# A helical minibinder against a Microbulbifer antirepressor domain

The surface this binder covers combines a stretch of strands, a proline-containing loop and part of a helix. It belongs to an antirepressor protein C-terminal domain-containing protein from Microbulbifer.

Target sequence: MKKEKLFTITQAARTLEMGRNNLLKLLRNSDLLHSREPIRNSPTKAAVQQGLLVAENAEYKRGPVKVPYINTKVTSKGMVWIRDLIEKSSISQAS

The binder has 64 residues and meets the target with two helices joined by a loop.

Starting binder: SSRAEEAYRRYKEALDRLIREMNKPPGSGSEERYEKLQEDVYEAYREFKKALLEEDEEEEEEES

Predicted complex (target, then binder):
């Protein structure tokens, strides 16, 4: 079985030719990312079950303290889904 | 170990449980459990932040 290629949010935004923050906002408005702390920008259960996003355990350092969080990656299916959404939104706004 | 280390462990475990629930196959698991696990994450995060603040206050007292 082939392993699926995963994109960081930064890589996804670059590929979609949009700002990283705009992509995050699009995903939150589509119920694919959580909007509230402490899991803001983590994938929703729906996003994972549809195979659009992947949740990863991660942590970052804040001085001497490690802070755990849920990191978001985008699947190839997720990339197609987002591009389709952007195209539909552009058609709607053109009217 | 310290209060902050224990709070870190509990918060990380809450996140791990939430991720495992997310990864359940479609049609398995429950919405009620998912909502409870989110509440557990919020509570553990609050305790983690509180423990970090208390640790900073203790350091200030030692320096005075």
């Amino acid at each position: 079985m082939k392993k699926e290629k995963l994109f960081t949010i930064t890589q996804a935004a670059r590929t979609l030719e949009m700002g990283r923050n705009n992509l995050l906002k699009l995903l939150r408005n589509s119920d694919l990312l959580h909007s509230r702390e402490p899991i803001r920008n983590s994938p929703t259960k729906a996003a994972v079950q549809q195979g659009l996003l992947v949740a990863e355990n991660a942590e970052y350092k804040r001085g001497p303290v490690k802070v755990p969080y849920i990191n978001t990656k985008v699947t190839s299916k997720g990339m197609v889904w987002i591009r389709d959404l952007i195209e539909k939104s552009s058609i709607s706004q053109a009217s | 170990s310290s209060r902050a280390e224990e709070a870190y462990r509990r918060y990380k475990e809450a996140l791990d449980r939430l991720i495992r629930e997310m990864n359940k196959p479609p049609g398995s698991g429950s919405e009620e459990r998912y909502e409870k696990l989110q509440e557990d994450v919020y509570e553990a995060y609050r305790e983690f932040k509180k423990a970090l603040l208390e640790e900073d206050e203790e350091e200030e007292e030692e320096e005075s």

All structures and outcomes here are computational predictions, and none has been measured in an experiment. Each variant is made from, and compared with, the working design, meaning the best binder so far.

## Along the target's strands and Pro38

Binder Tyr8, on the first helix, hydrogen-bonds to target Glu59 and rests against Lys66 and Pro68. What does Tyr8 to Met do?

Predicted affinity decreases, so tyrosine stays. Methionine touches target Val65 and Pro68, and binder Leu18 loses contact with target Ile39. The missing hydroxyl, and with it the bond to Glu59, is a likely cost.

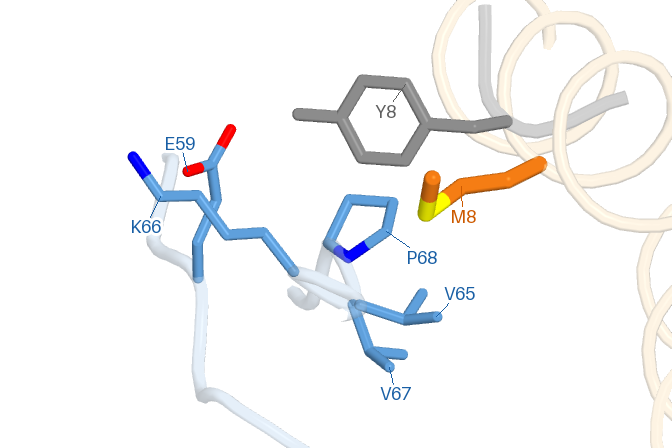
Tyr8 to Met near target Glu59, Val65, Lys66 and Pro68, with the old side chain gray, the new one orange and target residues blue. Dashes in these pictures mark polar contacts in a single prediction; the discussion ignores those that don't recur across predictions.

On the second helix, binder Phe48 lies against target Val67. How does Phe48 to Glu fare?

It is predicted to be severely damaging and is dropped. The binder can no longer be placed reliably, so there are no new contacts to read. A carboxylate is probably a poor substitute for an aromatic ring beside a nonpolar valine.

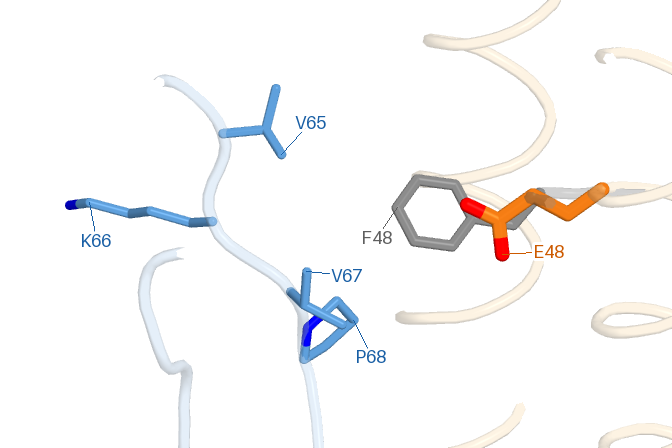
Phe48 to Glu, with target Val65, Lys66, Val67 and Pro68.

Binder Tyr11 touches target Pro38 and Pro68. What follows from Tyr11 to Leu?

The mutation is predicted to be tolerated, without a gain, and is not kept. Leucine retains only Pro68, which binder Lys12 stops touching. New contacts from binder Ile19 to target Ala55 and binder Gln38 to target Ile39 may compensate.

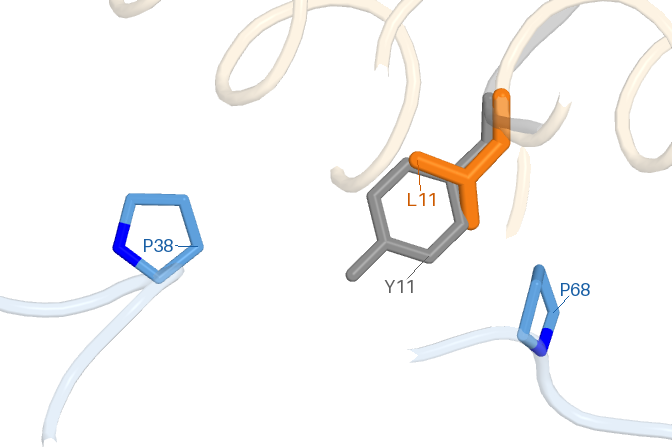
Tyr11 to Leu beside target Pro38 and Pro68.

## The binder's loop and flanking helices

Gly27, in the binder's loop, has no lasting contact with the target. What is the effect of Gly27 to Ser?

It is predicted to boost binding, and this variant becomes the working design. Serine has no stable partner either. Elsewhere, binder Ile19 reaches target Ala55, binder Phe48 reaches target Pro68, and the backbone of binder Met22 bonds to target Gln49, while binder Tyr34 loses its bond to the target Lys45 backbone. The benefit may be indirect, through a less flexible loop.

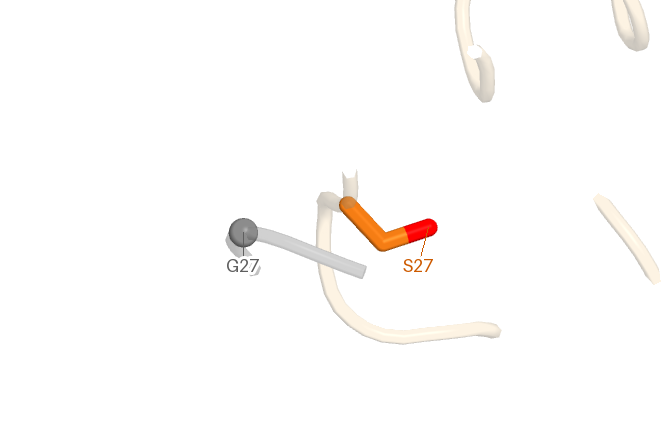
Gly27 to Ser, with the old binder overlaid on the new pose and no target residue near enough to draw.

Binder Tyr34 hydrogen-bonds to target His34 and leans on both that histidine and Lys45. What happens with Tyr34 to Gln?

The result is a large predicted loss, and tyrosine stays. Glutamine keeps only target Lys45. Binder Phe48 leaves target Pro68, although binder Tyr42 gains target Ile39. Glutamine can form hydrogen bonds, but apparently lacks the reach and broad ring that suit the histidine.

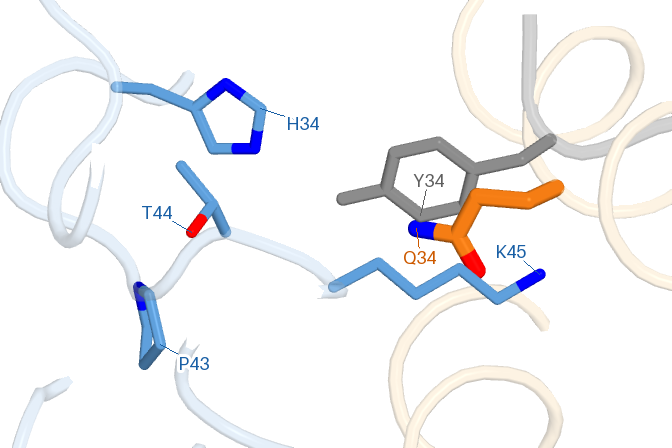
Tyr34 to Gln among target His34, Pro43, Thr44 and Lys45.

Binder Leu18 touches target Ile39, binder Ile19 sits against target Ala55, Asn57 and Ile70, and binder Ser30 grazes target Lys45. How do Leu18 to Met, Ile19 to Ser and Ser30 to His fare together?

Predicted affinity decreases sharply, and none is kept. Met18 retains its partner, Ser19 only hydrogen-bonds to target Asn57, and His30 meets target Lys45 and bonds to Gln49. The binder's backbone bonds to Gln49 and its bond to target His34 disappear. Losing isoleucine's nonpolar bulk is a plausible cause, though the mutations cannot be separated.

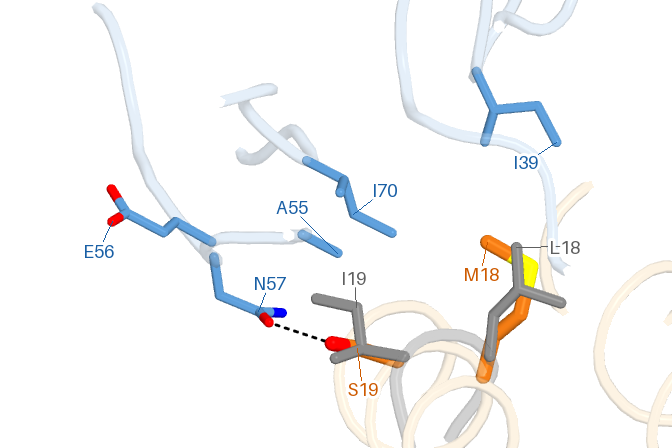
Ile19 to Ser and Leu18 to Met, with target Ile39, Ala55, Asn57 and Ile70.

Binder Tyr8, Tyr11 and Leu15 surround target Pro68. Tyr8 also engages target Glu59 and Lys66, and Leu15 touches target Tyr69 and Ile70. What comes of Tyr8 to Ile, Tyr11 to His and Leu15 to Ile?

The combination is predicted to diminish binding greatly and is discarded. His11 and Ile15 keep the old partners, whereas Ile8 touches target Val65 and Pro68 with no bond to Glu59. Binder Phe48 also leaves Pro68. The lost bond echoes the Met8 variant, but altered fit at the other positions may contribute.

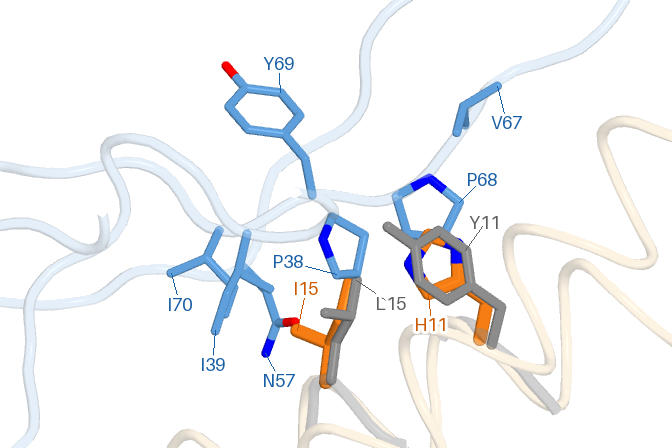
Leu15 to Ile and Tyr11 to His near target Pro38, Pro68, Tyr69 and Ile70.

Binder Asn23 brushes target Val48 and Gln49, binder Tyr45 rests on target Pro38, and binder Lys49 has no regular partner. What do Asn23 to Arg, Tyr45 to His and Lys49 to Glu do?

Together they are predicted to be advantageous, and all three enter the working design. Arg23 hydrogen-bonds to the backbone of target Ala55, His45 keeps target Pro38, and Glu49 forms a salt bridge with target Arg62. Binder Met22 and Glu31 also engage target Lys45, while Met22's backbone bond and the contact of binder Phe48 with target Pro68 lapse. Longer reach and complementary charge could both help, but neither is isolated.

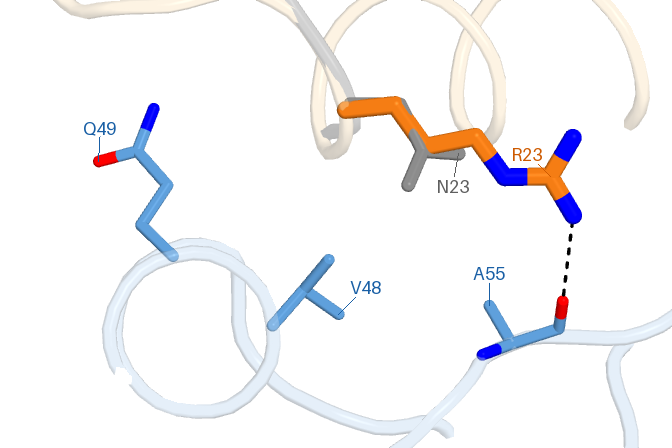
Asn23 to Arg beside target Val48, Gln49 and Ala55.

## Beside target Gln49

The backbone of binder Lys24 hydrogen-bonds to target Gln49. Does Lys24 to Arg make a difference?

Predicted affinity is essentially unchanged, and lysine stays. Arginine makes the same bond, as expected when the main chain supplies it. Nearby, target Lys45 trades binder Ser30 and Glu31 for Glu21.

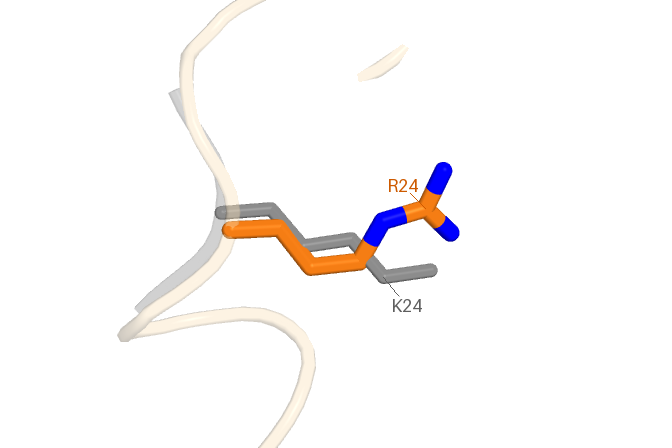
Lys24 to Arg, with no target residue close enough to show.

Binder Gly29 is another loop residue without a persistent target contact. How does Gly29 to Ala turn out?

It is predicted to be neutral and is not adopted. Alanine just skims target Lys45 and Gln49, while binder Ser30 and Pro26 lose their respective contacts with them. The added methyl seems to offer little overall.

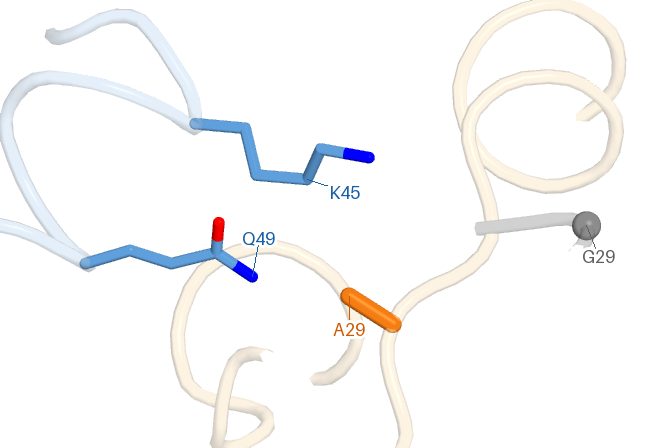
Gly29 to Ala near target Lys45 and Gln49, with the old binder overlaid on the new pose.

## Across target Asn57, Val67 and the prolines

Binder Tyr11 spans target Pro38 and Pro68, binder Asp16 hydrogen-bonds to target Asn57, and binder Pro26 touches target Gln49. What results from Tyr11 to Phe, Asp16 to Glu and Pro26 to Val?

Predicted binding holds level, so the working design stands. Phe11 and Val26 preserve the old contacts, Glu16 hardly meets target Asn57, and binder Ser30 loses its bond to target Lys45. These hydrogen bonds may be worth little, unless opposing effects cancel.

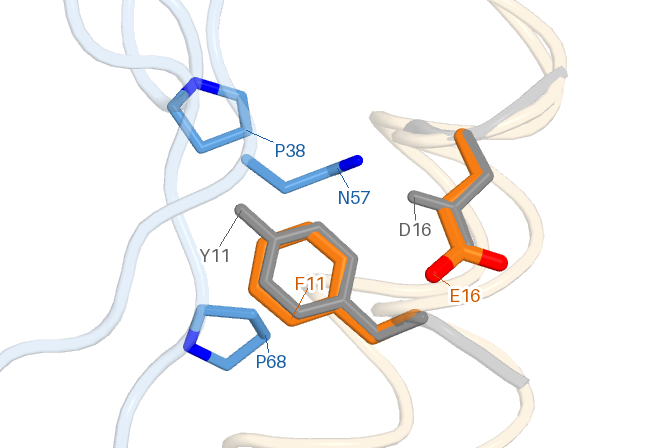
Tyr11 to Phe and Asp16 to Glu, with target Pro38, Asn57 and Pro68.

What about Tyr11 to Phe alone, against the same target prolines?

It is predicted to be tolerated, but brings no gain and is not kept. Phenylalanine touches both prolines, and the backbone of binder Met22 regains target Gln49. The hydroxyl at this position appears dispensable.

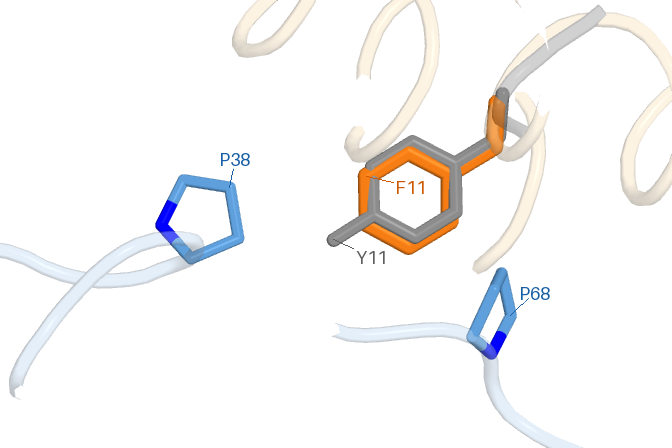
Tyr11 to Phe beside target Pro38 and Pro68.

Binder Asp16 bonds to target Asn57, while binder Phe48 and Leu52 cover target Val67 and Val65, respectively. How do Asp16 to Ala, Phe48 to Asp and Leu52 to Ile fare?

A large predicted loss rules the variant out. Ile52 keeps target Val65, but Ala16 scarcely reaches Asn57, and Asp48 leaves Val67 and only grazes target Pro68. The salt bridge from binder Glu49 to target Arg62 also breaks. The acid at position 48 is the main suspect, since glutamate there was predicted to be severely damaging by itself.

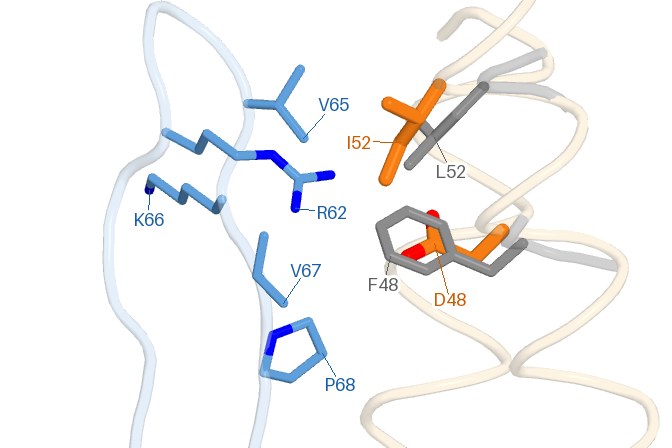
Phe48 to Asp and Leu52 to Ile near target Arg62, Val65, Val67 and Pro68.

Binder Arg23 bonds to the target Ala55 backbone, binder Tyr42 lies against target Arg36 and Pro38, and binder His45 shares that proline. What follows from Arg23 to Val, Tyr42 to Gln and His45 to Leu?

Predicted affinity decreases, and the mutations are dropped. Val23 only brushes target Val48 and Gln49. Gln42 and Leu45 still touch target Pro38, but the Arg36 contact goes, and binder Tyr11 leaves Pro38 and bonds to the target Pro68 backbone. Either the lost arginine bond or the removal of rings around the proline could be responsible.

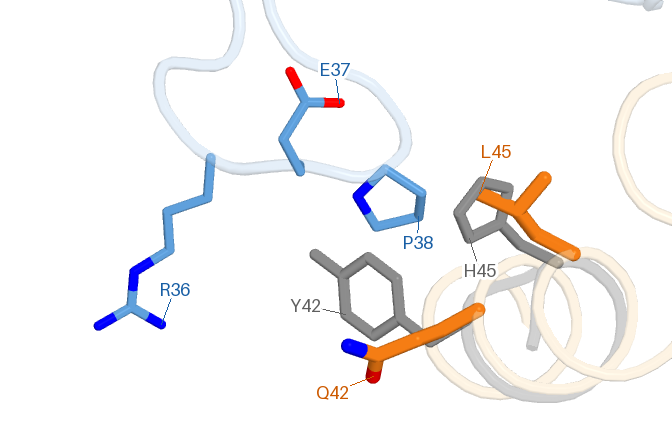
Tyr42 to Gln and His45 to Leu, with target Arg36, Glu37 and Pro38.

Binder Asp16 still hydrogen-bonds to target Asn57. What does Asp16 to Glu do by itself?

No appreciable change in binding is predicted, and aspartate stays. Glutamate makes only glancing contact with Asn57. Binder Lys12 gains a salt bridge to target Glu59 as binder Glu31 loses its bridge to target Lys45. The bond to Asn57 again looks optional.

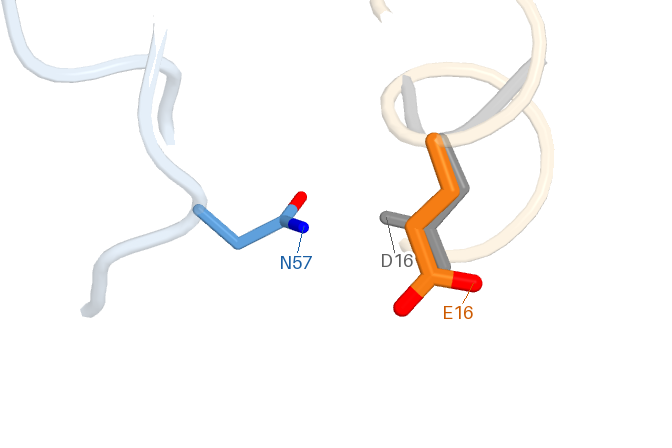
Asp16 to Glu beside target Asn57.

## Around target Lys45

Binder Met22 nestles against target Lys45 and Val48, binder Tyr8 engages target Glu59 and Pro68, and binder Tyr11 touches target Pro38 and Pro68. What happens with Tyr8 to His, Tyr11 to Trp and Met22 to Glu?

The set is predicted to be highly damaging and is discarded. No trustworthy binding arrangement emerges, so contacts cannot explain the result. A charge beside target Val48, a shorter side chain facing Glu59 and crowding by tryptophan are all possibilities.

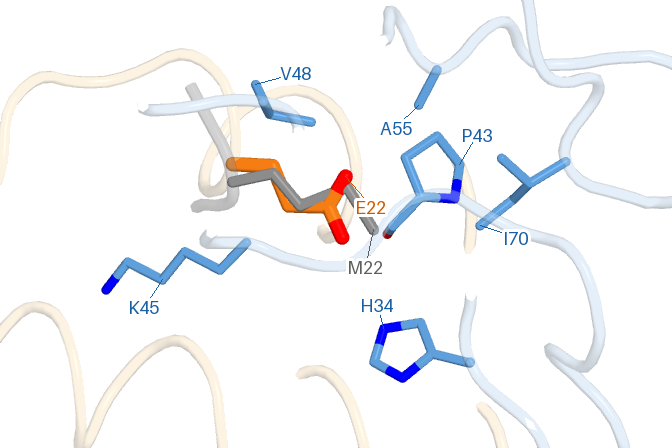
Met22 to Glu, with target residues including His34, Lys45, Val48 and Ile70.

Binder Ser30 hydrogen-bonds to target Lys45. How does Ser30 to Glu compare?

Predicted affinity stays about the same, and serine remains. Glutamate forms a salt bridge with Lys45 and bonds to target Gln49, but binder Glu31 loses its own bridge to that lysine. One acid probably just replaces the other.

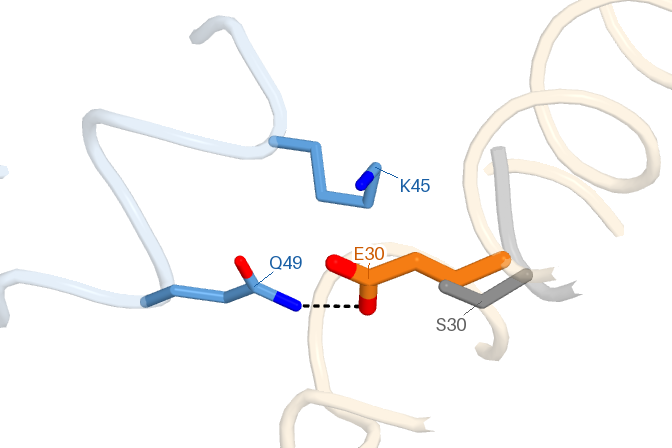
Ser30 to Glu beside target Lys45 and Gln49.

Binder Ile19 contacts target Ala55, Asn57 and Ile70, while binder Glu21 grazes target Lys45 and binder Ser30 bonds to it. What do Ile19 to Lys, Glu21 to Trp and Ser30 to Tyr bring?

They are predicted to diminish binding steeply and are not kept. Both new rings lie against target Lys45, which also bonds to the Trp21 backbone. However, Lys19 misses target Ile70, and binder Met22 shifts from target Val48 to Thr44. As in the Ser19 variant, lost nonpolar contact may be responsible, though both variants also put a ring at position 30.

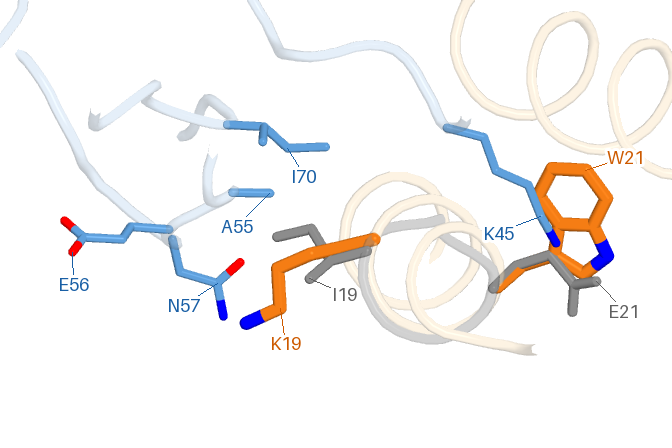
Ile19 to Lys and Glu21 to Trp, with target Lys45, Ala55, Asn57 and Ile70.

## The whole interface

The best design carries Asn23 to Arg, Gly27 to Ser, Tyr45 to His and Lys49 to Glu. It shows a large predicted gain over the start, and its interface is modelled with confidence.

Final binder: SSRAEEAYRRYKEALDRLIREMRKPPSSGSEERYEKLQEDVYEAHREFEKALLEEDEEEEEEES

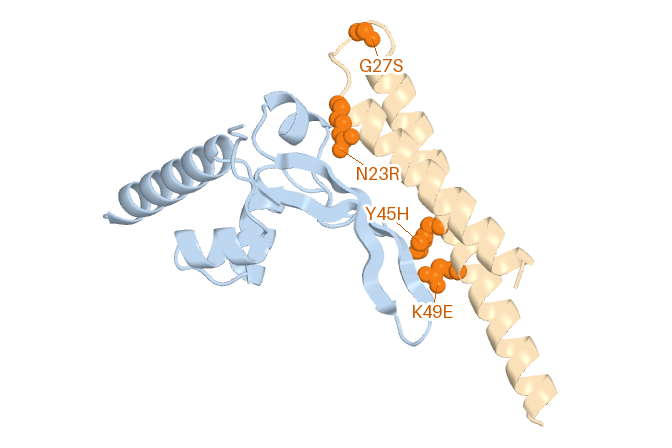
The final complex, with the target pale blue, the binder pale orange and side chains that differ from the start as orange spheres.

The predictions favor nonpolar cover for the target's strands: binder Phe48 on target Val67 and, on less direct evidence, binder Leu15 and Ile19 around target Ile70. They favor tyrosines at binder positions 8 and 34, which combine packing with hydrogen bonds to target Glu59 and His34. Combined mutations also suggest keeping rings near target Pro38 and methionine beside target Val48.

At the edges, the predictions prefer serine to glycine at binder position 27, and favor Arg23, His45 and Glu49 as a group, which adds bonds to the target's Ala55 backbone and Arg62. Binder position 11 accepts leucine or phenylalanine, and positions 16, 24, 29 and 30 tolerate the single mutations tried. The changes to avoid are an acid at binder position 48, giving up the tyrosine hydrogen bonds at 8 or 34, and probably a polar or charged side chain at 19 or 22.